Researcher: The target is a MazG-like NTP pyrophosphohydrolase domain protein from the Asgard group.

Its sequence is: MTDLETICQQIDGLIASLGGYWSKEWLIYPVMEELGEFSKELQIAEGLHPEKTTSKEKMEEEFGDLLFAVLALGRGLNVDIEQAIIKSIKKFQTRDIK

The starting antibody Fv is: VH: QVQLQESGPGLVKPSETLSLTCTVSGFPISFSMWHWVRQAPGKGLEWLGVIAASSNPEYNTPFTSRLTISVDTSKNQFSLKLSSVTAADTAVYYCARLRPFKRSHWGQGTLVTVSS VL: EIVLTQSPDFQSVTPKEKVTITCRASQSTGAGVHWYQQKPDQSPKLLIKHDTTSESGIPSRFSGSGSGTDFTLTINSLEAEDAATYYCQQFKGPVTTFGQGTKLEIK

Here is the predicted structure of the unmutated complex.
């Protein structure tokens, strides 16, 4: 199992080979693009496009593209991704424990 | 699937403003980046600019003083205005969804002639 | 700005021959180039994306290669329907540019 920081470092390496991260004002738009694509895949799975089909494999591919875009956004903005998600988990756990 | 269609006047007088609208169907306009490309008769493809939802557009350098690209999310449309046109602006104008790593989508193109 | 220069501008070709079109970038493109085919009165059609990946439904006689600043579209065994104008395209972030085009005609 590959840890999150190793995955993020692999993303950095790939992005560097592709010309580097986009400027900060444009970084959000790959995330929006992949979210739109994944949303459409969900609609197909729910039968809203009856001439189209999907599969678990196709759904996982589109989700992977979306997750890649979100992690790339975080890396390009210099977010400490692991600490950010840990803080969110603790925040939600505290509300439930009350 | 995703379809793009240009609309607007086919004839524009010199010194006036060329105005075109692209209607997008099959995908929410807020979730992608949208381009204008033109092609003068017998010439190559010339990229004009790109816009996303509420971004500032990016324009090809020669057009920065004359070109405005905008989005209307409520109509799922994006638009082009090119001011102070001359005969050199006569071209087929395409709207397009262009992506570095995925397929592209193009409108049919609309010829705009600049003539008195 | 990255300038893409195609060669040749025009070529008259014989069916069944191998045809090579080049695209040179003024600086490294990172993400490589895409290749489009355009026939008269039609919108451009994407053939090859990201240097080497063919779009669905594109004949296998079309292939792309290259890296850095030098890119090539190859048509192995040209067919008459391949008479068209070909463009390379690159992205730098959300911004894109096109080569000036290469027109192929059948002898």
């Amino acid at each position: 199992m590959t840890d999150l920081e190793t995955i993020c470092q692999q993303i950095d390496g790939l992005i560097a080979s592709l010309g580097g991260y986009w400027s900060k004002e444009w970084l959000i738009y790959p995330v929006m693009e992949e979210l739109g694509e994944f949303s459409k895949e969900l609609q197909i799975a729910e039968g809203l496009h009856p001439e189209k089909t999907t599969s678990k494999e196709k759904m996982e591919e589109e989700f992977g593209d979306l997750l890649f875009a979100v992690l790339a956004l975080g890396r390009g903005l210099n977010v400490d991704i692991e600490q950010a998600i840990i803080k969110s988990i603790k925040k939600f756990q505290t509300r439930d424990i009350k | 699937q995703v379809q793009l269609q240009e609309s607007g006047p086919g004839l524009v007088k010199p010194s006036e403003t060329l105005s075109l609208t692209c209607t997008v169907s099959g995908f929410p306009i807020s979730f992608s980046m949208w381009h204008w490309v033109r092609q003068a008769p017998g010439k190559g493809l010339e990229w004009l600019g790109v816009i996303a939802a509420s971004s500032n557009p990016e324009y090809n350098t020669p057009f920065t003083s004359r070109l405005t690209i905008s989005v209307d999310t409520s109509k799922n449309q994006f638009s082009l205005k090119l001011s102070s046109v001359t005969a050199a602006d006569t071209a087929v104008y395409y709207c397009a969804r262009l992506r570095p790593f995925k397929r592209s989508h193009w409108g049919q193109g609309t010829l705009v002639t600049v003539s008195s | 700005e990255i300038v893409l220069t195609q060669s040749p501008d025009f070529q008259s070709v014989t069916p069944k021959e191998k045809v090579t079109i080049t695209c040179r970038a003024s600086q490294s493109t990172g993400a490589g180039v895409h290749w489009y085919q355009q026939k008269p009165d039609q919108s451009p059609k994407l053939l090859i994306k990201h240097d080497t990946t063919s779009e669905s439904g594109i004949p296998s006689r079309f292939s792309g290669s290259g890296s850095g600043t030098d890119f090539t579209l190859t048509i192995n065994s040209l067919e008459a329907e391949d008479a068209a104008t070909y463009y390379c395209q690159q992205f730098k972030g959300p911004v894109t540019t096109f080569g000036q085009g290469t027109k192929l005609e059948i002898k």

What site does it cover?

Modeller: A mostly helical surface with an aromatic patch at target W22, W26 and Y29, an acidic cluster including E33, E34, E37 and D65, and a hydrophobic spot at L18. Antibody residues are marked heavy or light and numbered sequentially along each chain. Every structure and effect here comes from a computed assessment of the interface, unconfirmed by experiment.

Researcher: What does the first step, heavy M33V + heavy A52N + light G32V + light P94I, do?

Modeller: It ranks higher and becomes the current lead. Heavy V33 keeps target W26 and Y29 but leaves W22, while heavy N52 adds W26 to its Y29 contact. Light V32 newly meets target L18 and forms a backbone hydrogen bond with S17, and light I94 stays against W22 and W26. No single substitution can take the credit.

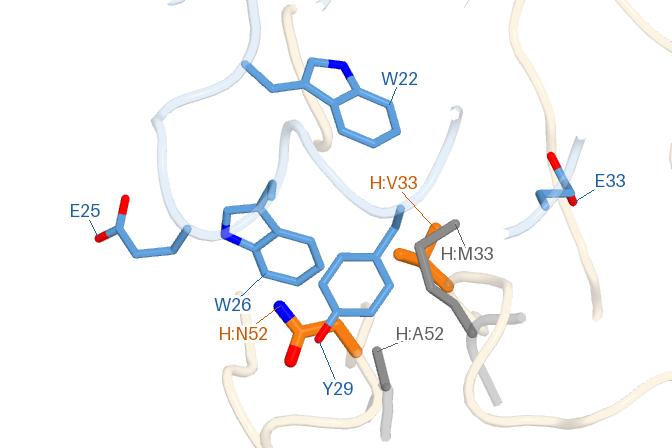
Heavy M33V + heavy A52N near target W22, W26 and Y29, with old side chains gray, new ones orange and target residues blue. Here and below, any dashes link polar atoms that lie close in one sampled model; only those that persist from model to model count as bonds in the text.

Researcher: And heavy N52A + light V32A + light I94P?

Modeller: The predicted effect is negative. Light A32 loses the packing against target L18, and heavy K102 loses a salt bridge to target E37. The aromatic contacts persist, but heavy E58 now sits near the like charge of target E25. Any of these could contribute.

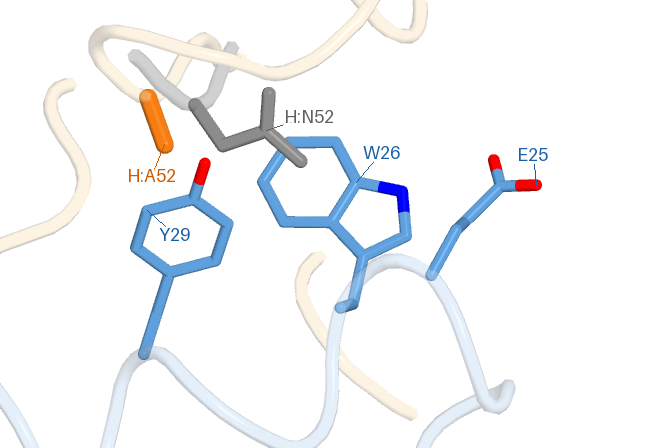
Heavy N52A beside target E25, W26 and Y29.

Researcher: What about light K92N?

Modeller: It ranks higher and is carried forward. Both side chains only graze target L18 and G19. Elsewhere, heavy N56 replaces heavy E58 against target W26, and light V32 loses its bond to target S17. These contacts don't explain the gain.

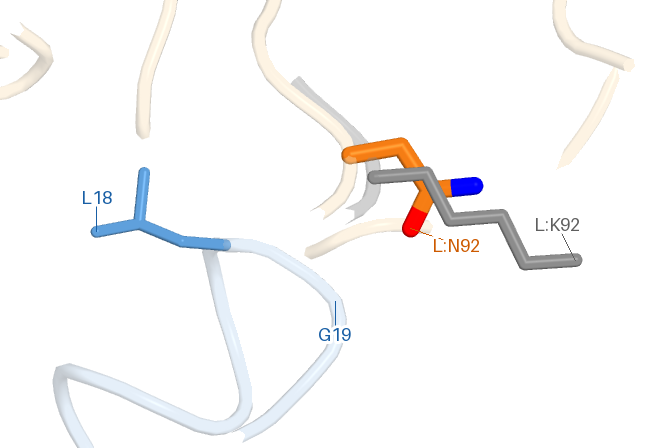
Light K92N beside target L18 and G19.

Researcher: How does heavy F31L + light G30T + light I94A fare?

Modeller: It ranks far lower. Heavy L31 keeps target M32 and the backbone bond to E33 but no longer covers G36. Light T30 loses a faint contact with target S17, and light A94 offers W22 and W26 a smaller side chain. Thinner hydrophobic packing is a plausible cause.

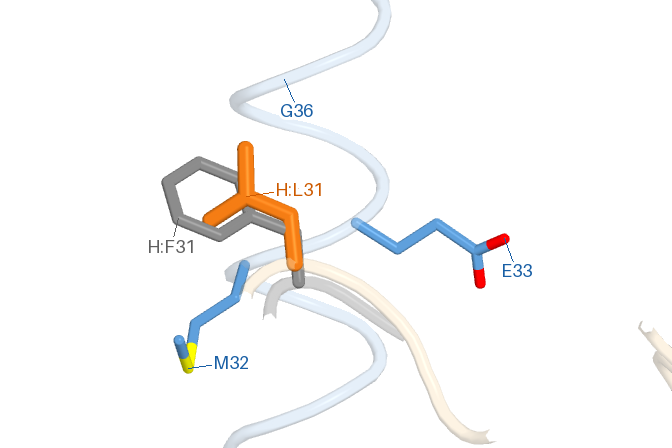
Heavy F31L with target M32, E33 and G36.

Researcher: What happens with heavy V33L?

Modeller: The predicted effect is negative. Leucine still touches target W22, W26 and Y29, but heavy N52 loses the hydrogen bond it makes to the target E25 backbone in the current lead. Heavy N56 and F27 also lose packing, so the extra bulk may displace its neighbours.

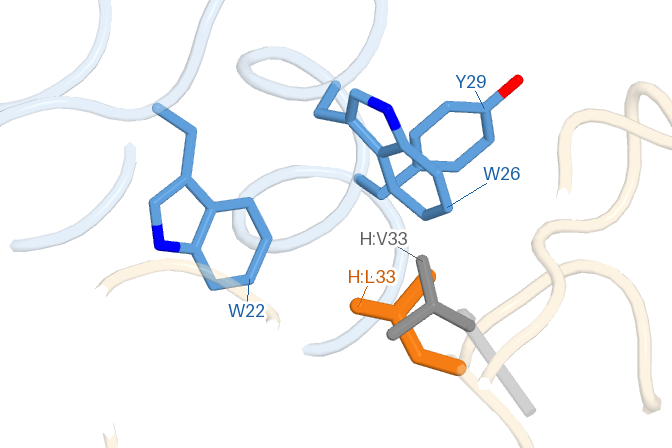
Heavy V33L among target W22, W26 and Y29.

Researcher: And heavy V33M + heavy N56E + heavy F101L + light N92I?

Modeller: That ranks far lower. Heavy M33 keeps the aromatic patch and heavy L101 keeps target L14, L18 and F68, but the heavy N52 bond to target E25 goes again. Heavy E56 only skims target W26 and brings a negative charge toward an acidic target, while light I92 has no stable contact. The blame can't be divided.

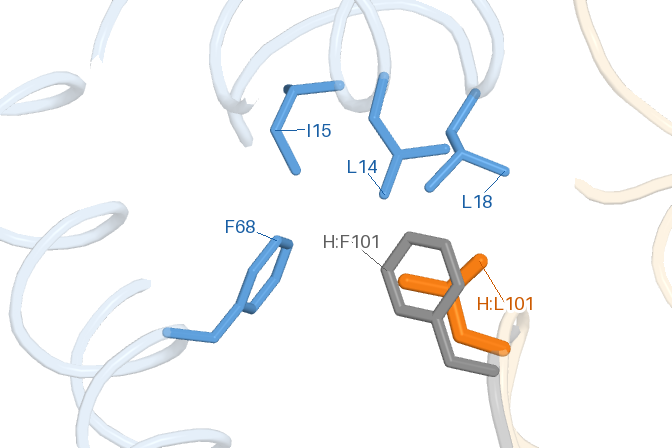
Heavy F101L with target L14, I15, L18 and F68.

Researcher: What does light G93M do?

Modeller: It ranks about level, so the current lead keeps glycine. Methionine preserves the backbone bond to target L18, lies against G19, G20 and W22, and adds a backbone hydrogen bond to W22. The extra contacts bring no predicted benefit.

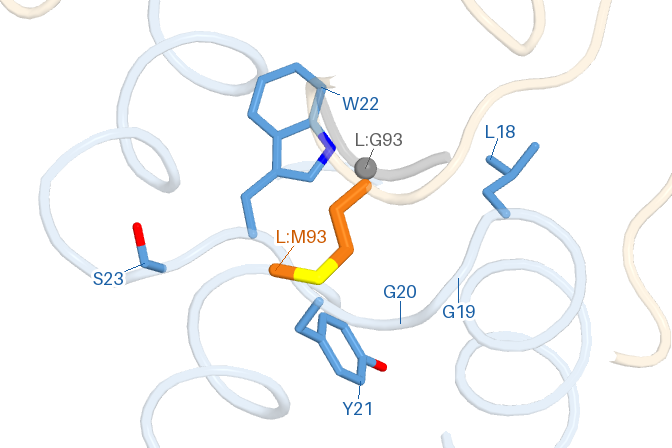
Light G93M along the target stretch from L18 to S23.

Researcher: How about light G30N + light V32A + light F91N + light I94P?

Modeller: The predicted effect is strongly negative. Both asparagines merely brush the region around target L18, light A32 trades packing for a backbone bond to S17, and light P94 stays on W22 and W26. Heavy N52 swaps its bond to target E25 for one to Y29, and heavy S54 loses its backbone bond to Y29. Light chain changes seem able to shift the heavy chain's fit.

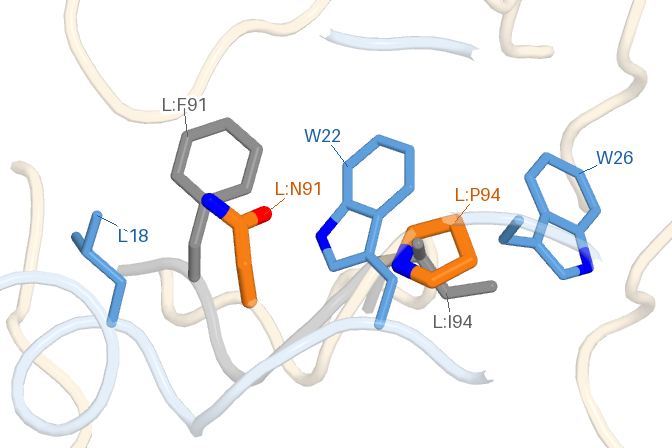
Light I94P + light F91N near target L18, W22 and W26.

Researcher: And heavy N52P?

Modeller: It ranks far lower. Proline still rests on target W26 and Y29 but cannot donate the hydrogen bond to the E25 backbone, and heavy N56 comes off W26. This lone substitution suggests the amide matters, though proline may also distort the loop.

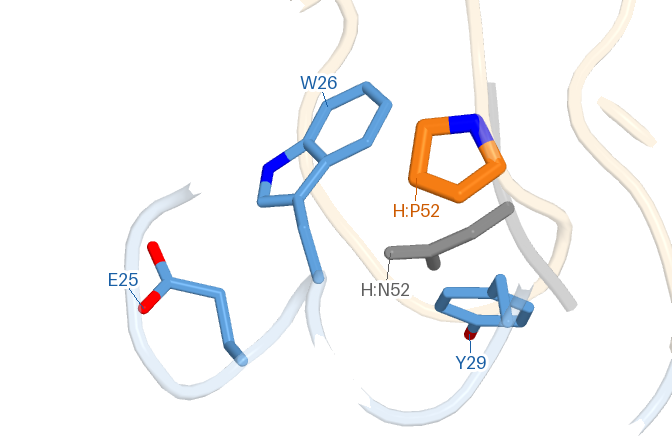
Heavy N52P beside target E25, W26 and Y29.

Researcher: What comes of heavy G26V + light N92D + light G93E?

Modeller: The predicted effect is neutral, and the current lead stays. Heavy V26 loses a backbone hydrogen bond to target K40, and light D92 remains peripheral. Light E93 keeps the bond to target L18, adding packing on G19 and G20 and a backbone bond to W22. These changes may cancel, or each may matter little.

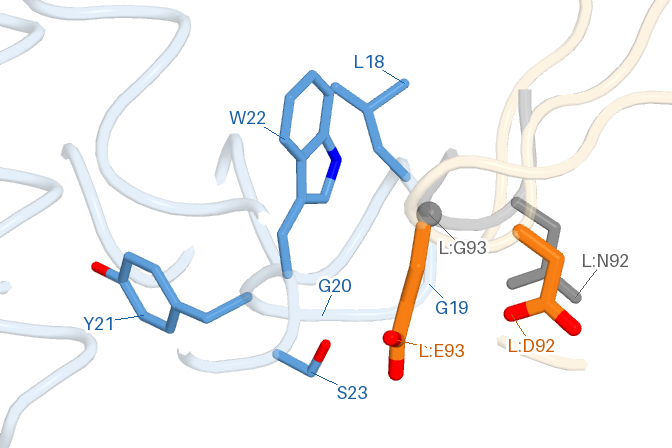
Light G93E + light N92D along target L18 to S23.

Researcher: What about heavy G26E + heavy I51L + heavy N52W + light T29V?

Modeller: It ranks far lower, with no reliable placement on the target and so no new contacts to read. In the current lead, heavy I51 and light T29 are marginal, while heavy G26 bonds to target K40 and heavy N52 to E25. Tryptophan crowding the aromatic patch is one possible cause.

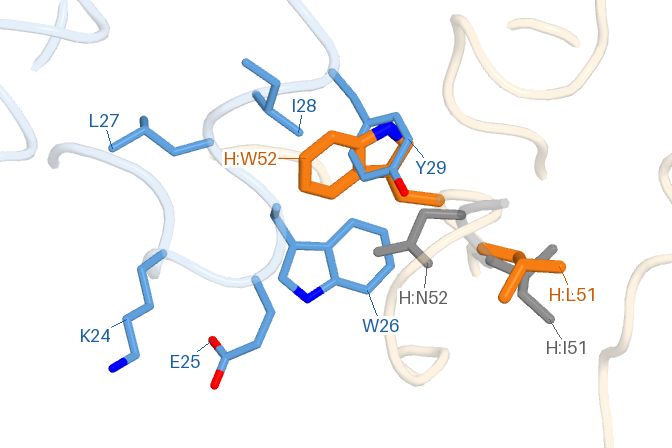
Heavy N52W + heavy I51L, laid onto the earlier design's pose, near target E25, W26 and Y29.

Researcher: And heavy S30F + heavy R97K + heavy K102I + light G93A?

Modeller: This step ranks lower. Heavy K97 keeps the salt bridges to target E33 and E37, and light A93 keeps the bond to L18. Heavy F30 gains target M32, but heavy F27 and F31 leave G36. Heavy I102 forfeits salt bridges to target E34, E62 and D65, a likely cost, though not one tested alone.

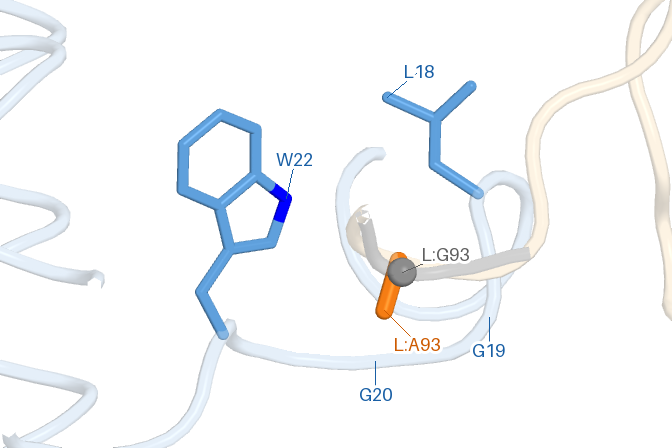
Light G93A with target L18, G19, G20 and W22.

Researcher: How does heavy V50Y + heavy I51W + heavy N56H + heavy R99H fare?

Modeller: The predicted effect is strongly negative, and the complex is too uncertain to describe. In the current lead, heavy V50 and N56 lie against target W26, and heavy R99 pairs with target E33 and E37. Large rings may crowd W26, and a mostly neutral histidine would replace arginine's charge poorly.

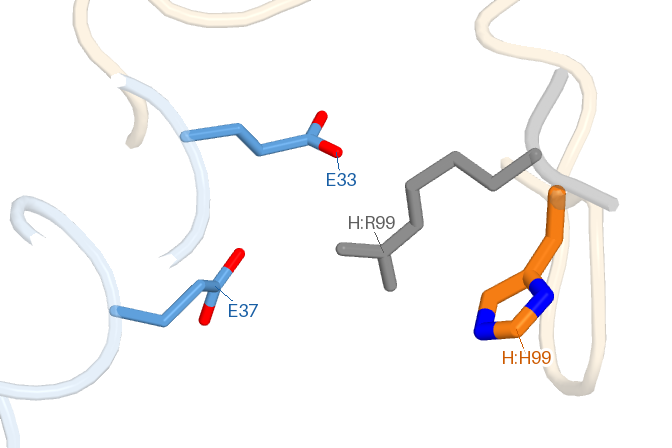
Heavy R99H, laid onto the earlier design's pose, with target E33 and E37.

Researcher: What does heavy V33Y do?

Modeller: It ranks far lower. Tyrosine keeps target W22 and W26 but loses Y29. The heavy N52 bond to target E25 disappears, as does heavy P100's contact with L18. Together with the leucine result, this suggests there is little room beyond valine.

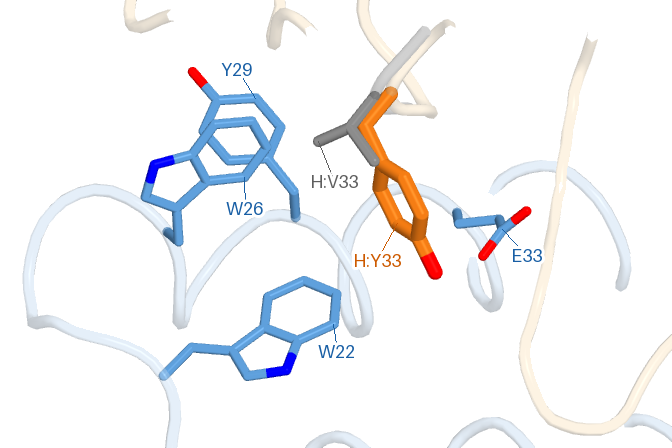
Heavy V33Y among target W22, W26, Y29 and E33.

Researcher: And heavy F31I + heavy N52P + light I94P?

Modeller: The predicted effect is large and negative. Heavy I31 loses target G36, as leucine did, heavy P52 loses the bond to E25, and light P94 retains W22 and W26. Heavy N52P was very costly alone, so this says little about the other two.

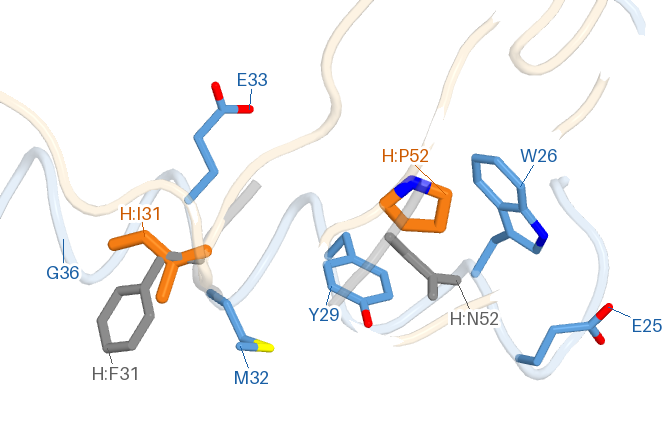
Heavy F31I + heavy N52P near target E25, W26, Y29, M32 and G36.

Researcher: What about heavy G26Y + heavy S30W + heavy N52D + light G30N?

Modeller: It ranks far lower and yields no trustworthy binding geometry. Heavy D52 would put an acid, normally unable to donate a hydrogen bond, beside target E25. The new rings near target K40 and M32 could also interfere, so the cause remains open.

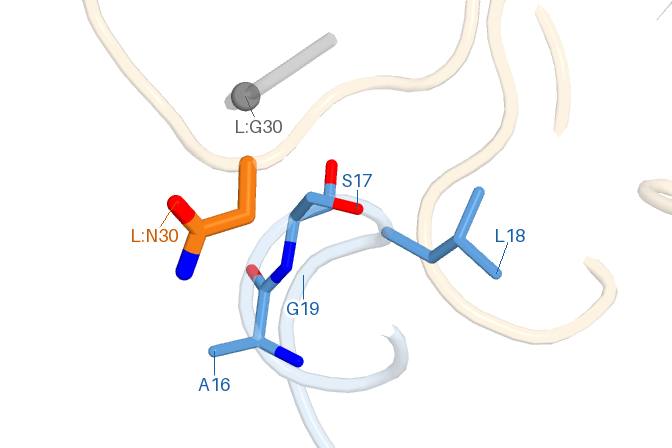
Light G30N, laid onto the earlier design's pose, beside target A16 to G19.

Researcher: How does heavy S54A + heavy P57A + light A31K fare?

Modeller: The predicted effect is positive, and all three are kept. Light K31 settles against target S17, which alanine only grazed. Heavy A54 gives up the side-chain hydrogen bond to target Y29 but keeps the backbone one, and heavy A57 stays marginal. Heavy N56 gains target E25 and heavy E58 gains W26, so the loop may seat better, although no substitution is isolated.

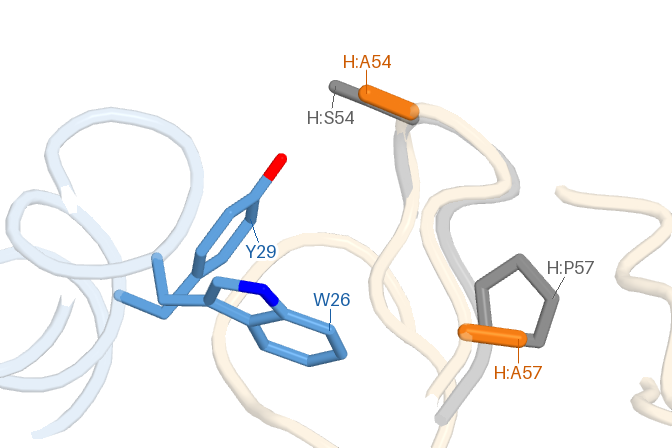
Heavy S54A + heavy P57A beside target W26 and Y29.

Researcher: Which design is best overall?

Modeller: That one, which ranks far higher than the start and has a confidently predicted interface. It carries heavy M33V + A52N + S54A + P57A and light A31K + G32V + K92N + P94I.

Its sequence is: VH: QVQLQESGPGLVKPSETLSLTCTVSGFPISFSVWHWVRQAPGKGLEWLGVINAASNAEYNTPFTSRLTISVDTSKNQFSLKLSSVTAADTAVYYCARLRPFKRSHWGQGTLVTVSS VL: EIVLTQSPDFQSVTPKEKVTITCRASQSTGKVVHWYQQKPDQSPKLLIKHDTTSESGIPSRFSGSGSGTDFTLTINSLEAEDAATYYCQQFNGIVTTFGQGTKLEIK

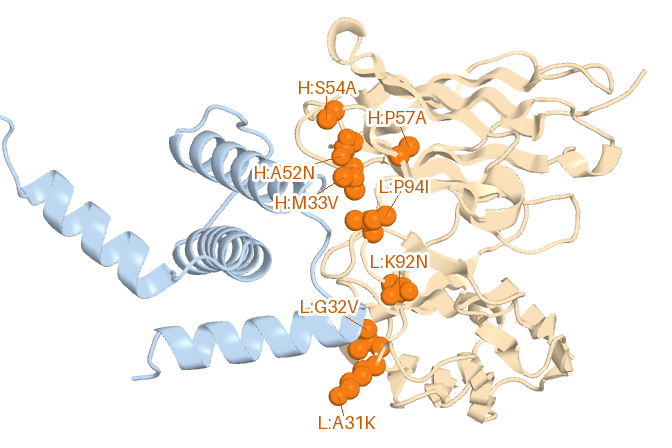
The whole final complex, with the target pale blue, the binder pale orange and side chains that differ from the start as orange spheres.

Researcher: What does this target want from a binder?

Modeller: At target W22, W26 and Y29, the predictions favor a compact valine at heavy 33 and an asparagine at heavy 52 that can bond to the target E25 backbone. Single substitutions support both. On weaker evidence from combined steps, they favor isoleucine at light 94 on the tryptophans, phenylalanine at heavy 31 over target M32 and G36, and positive charges at heavy 97, 99 and 102 facing the acidic cluster.

Heavy F27 and F101 supply further modelled packing, and light 93 bonds through its backbone and appears tolerant of different side chains. The predictions argue against enlarging heavy 33, replacing heavy N52 and, less certainly, removing those positive charges. They also show that added contacts alone need not raise a design's rank.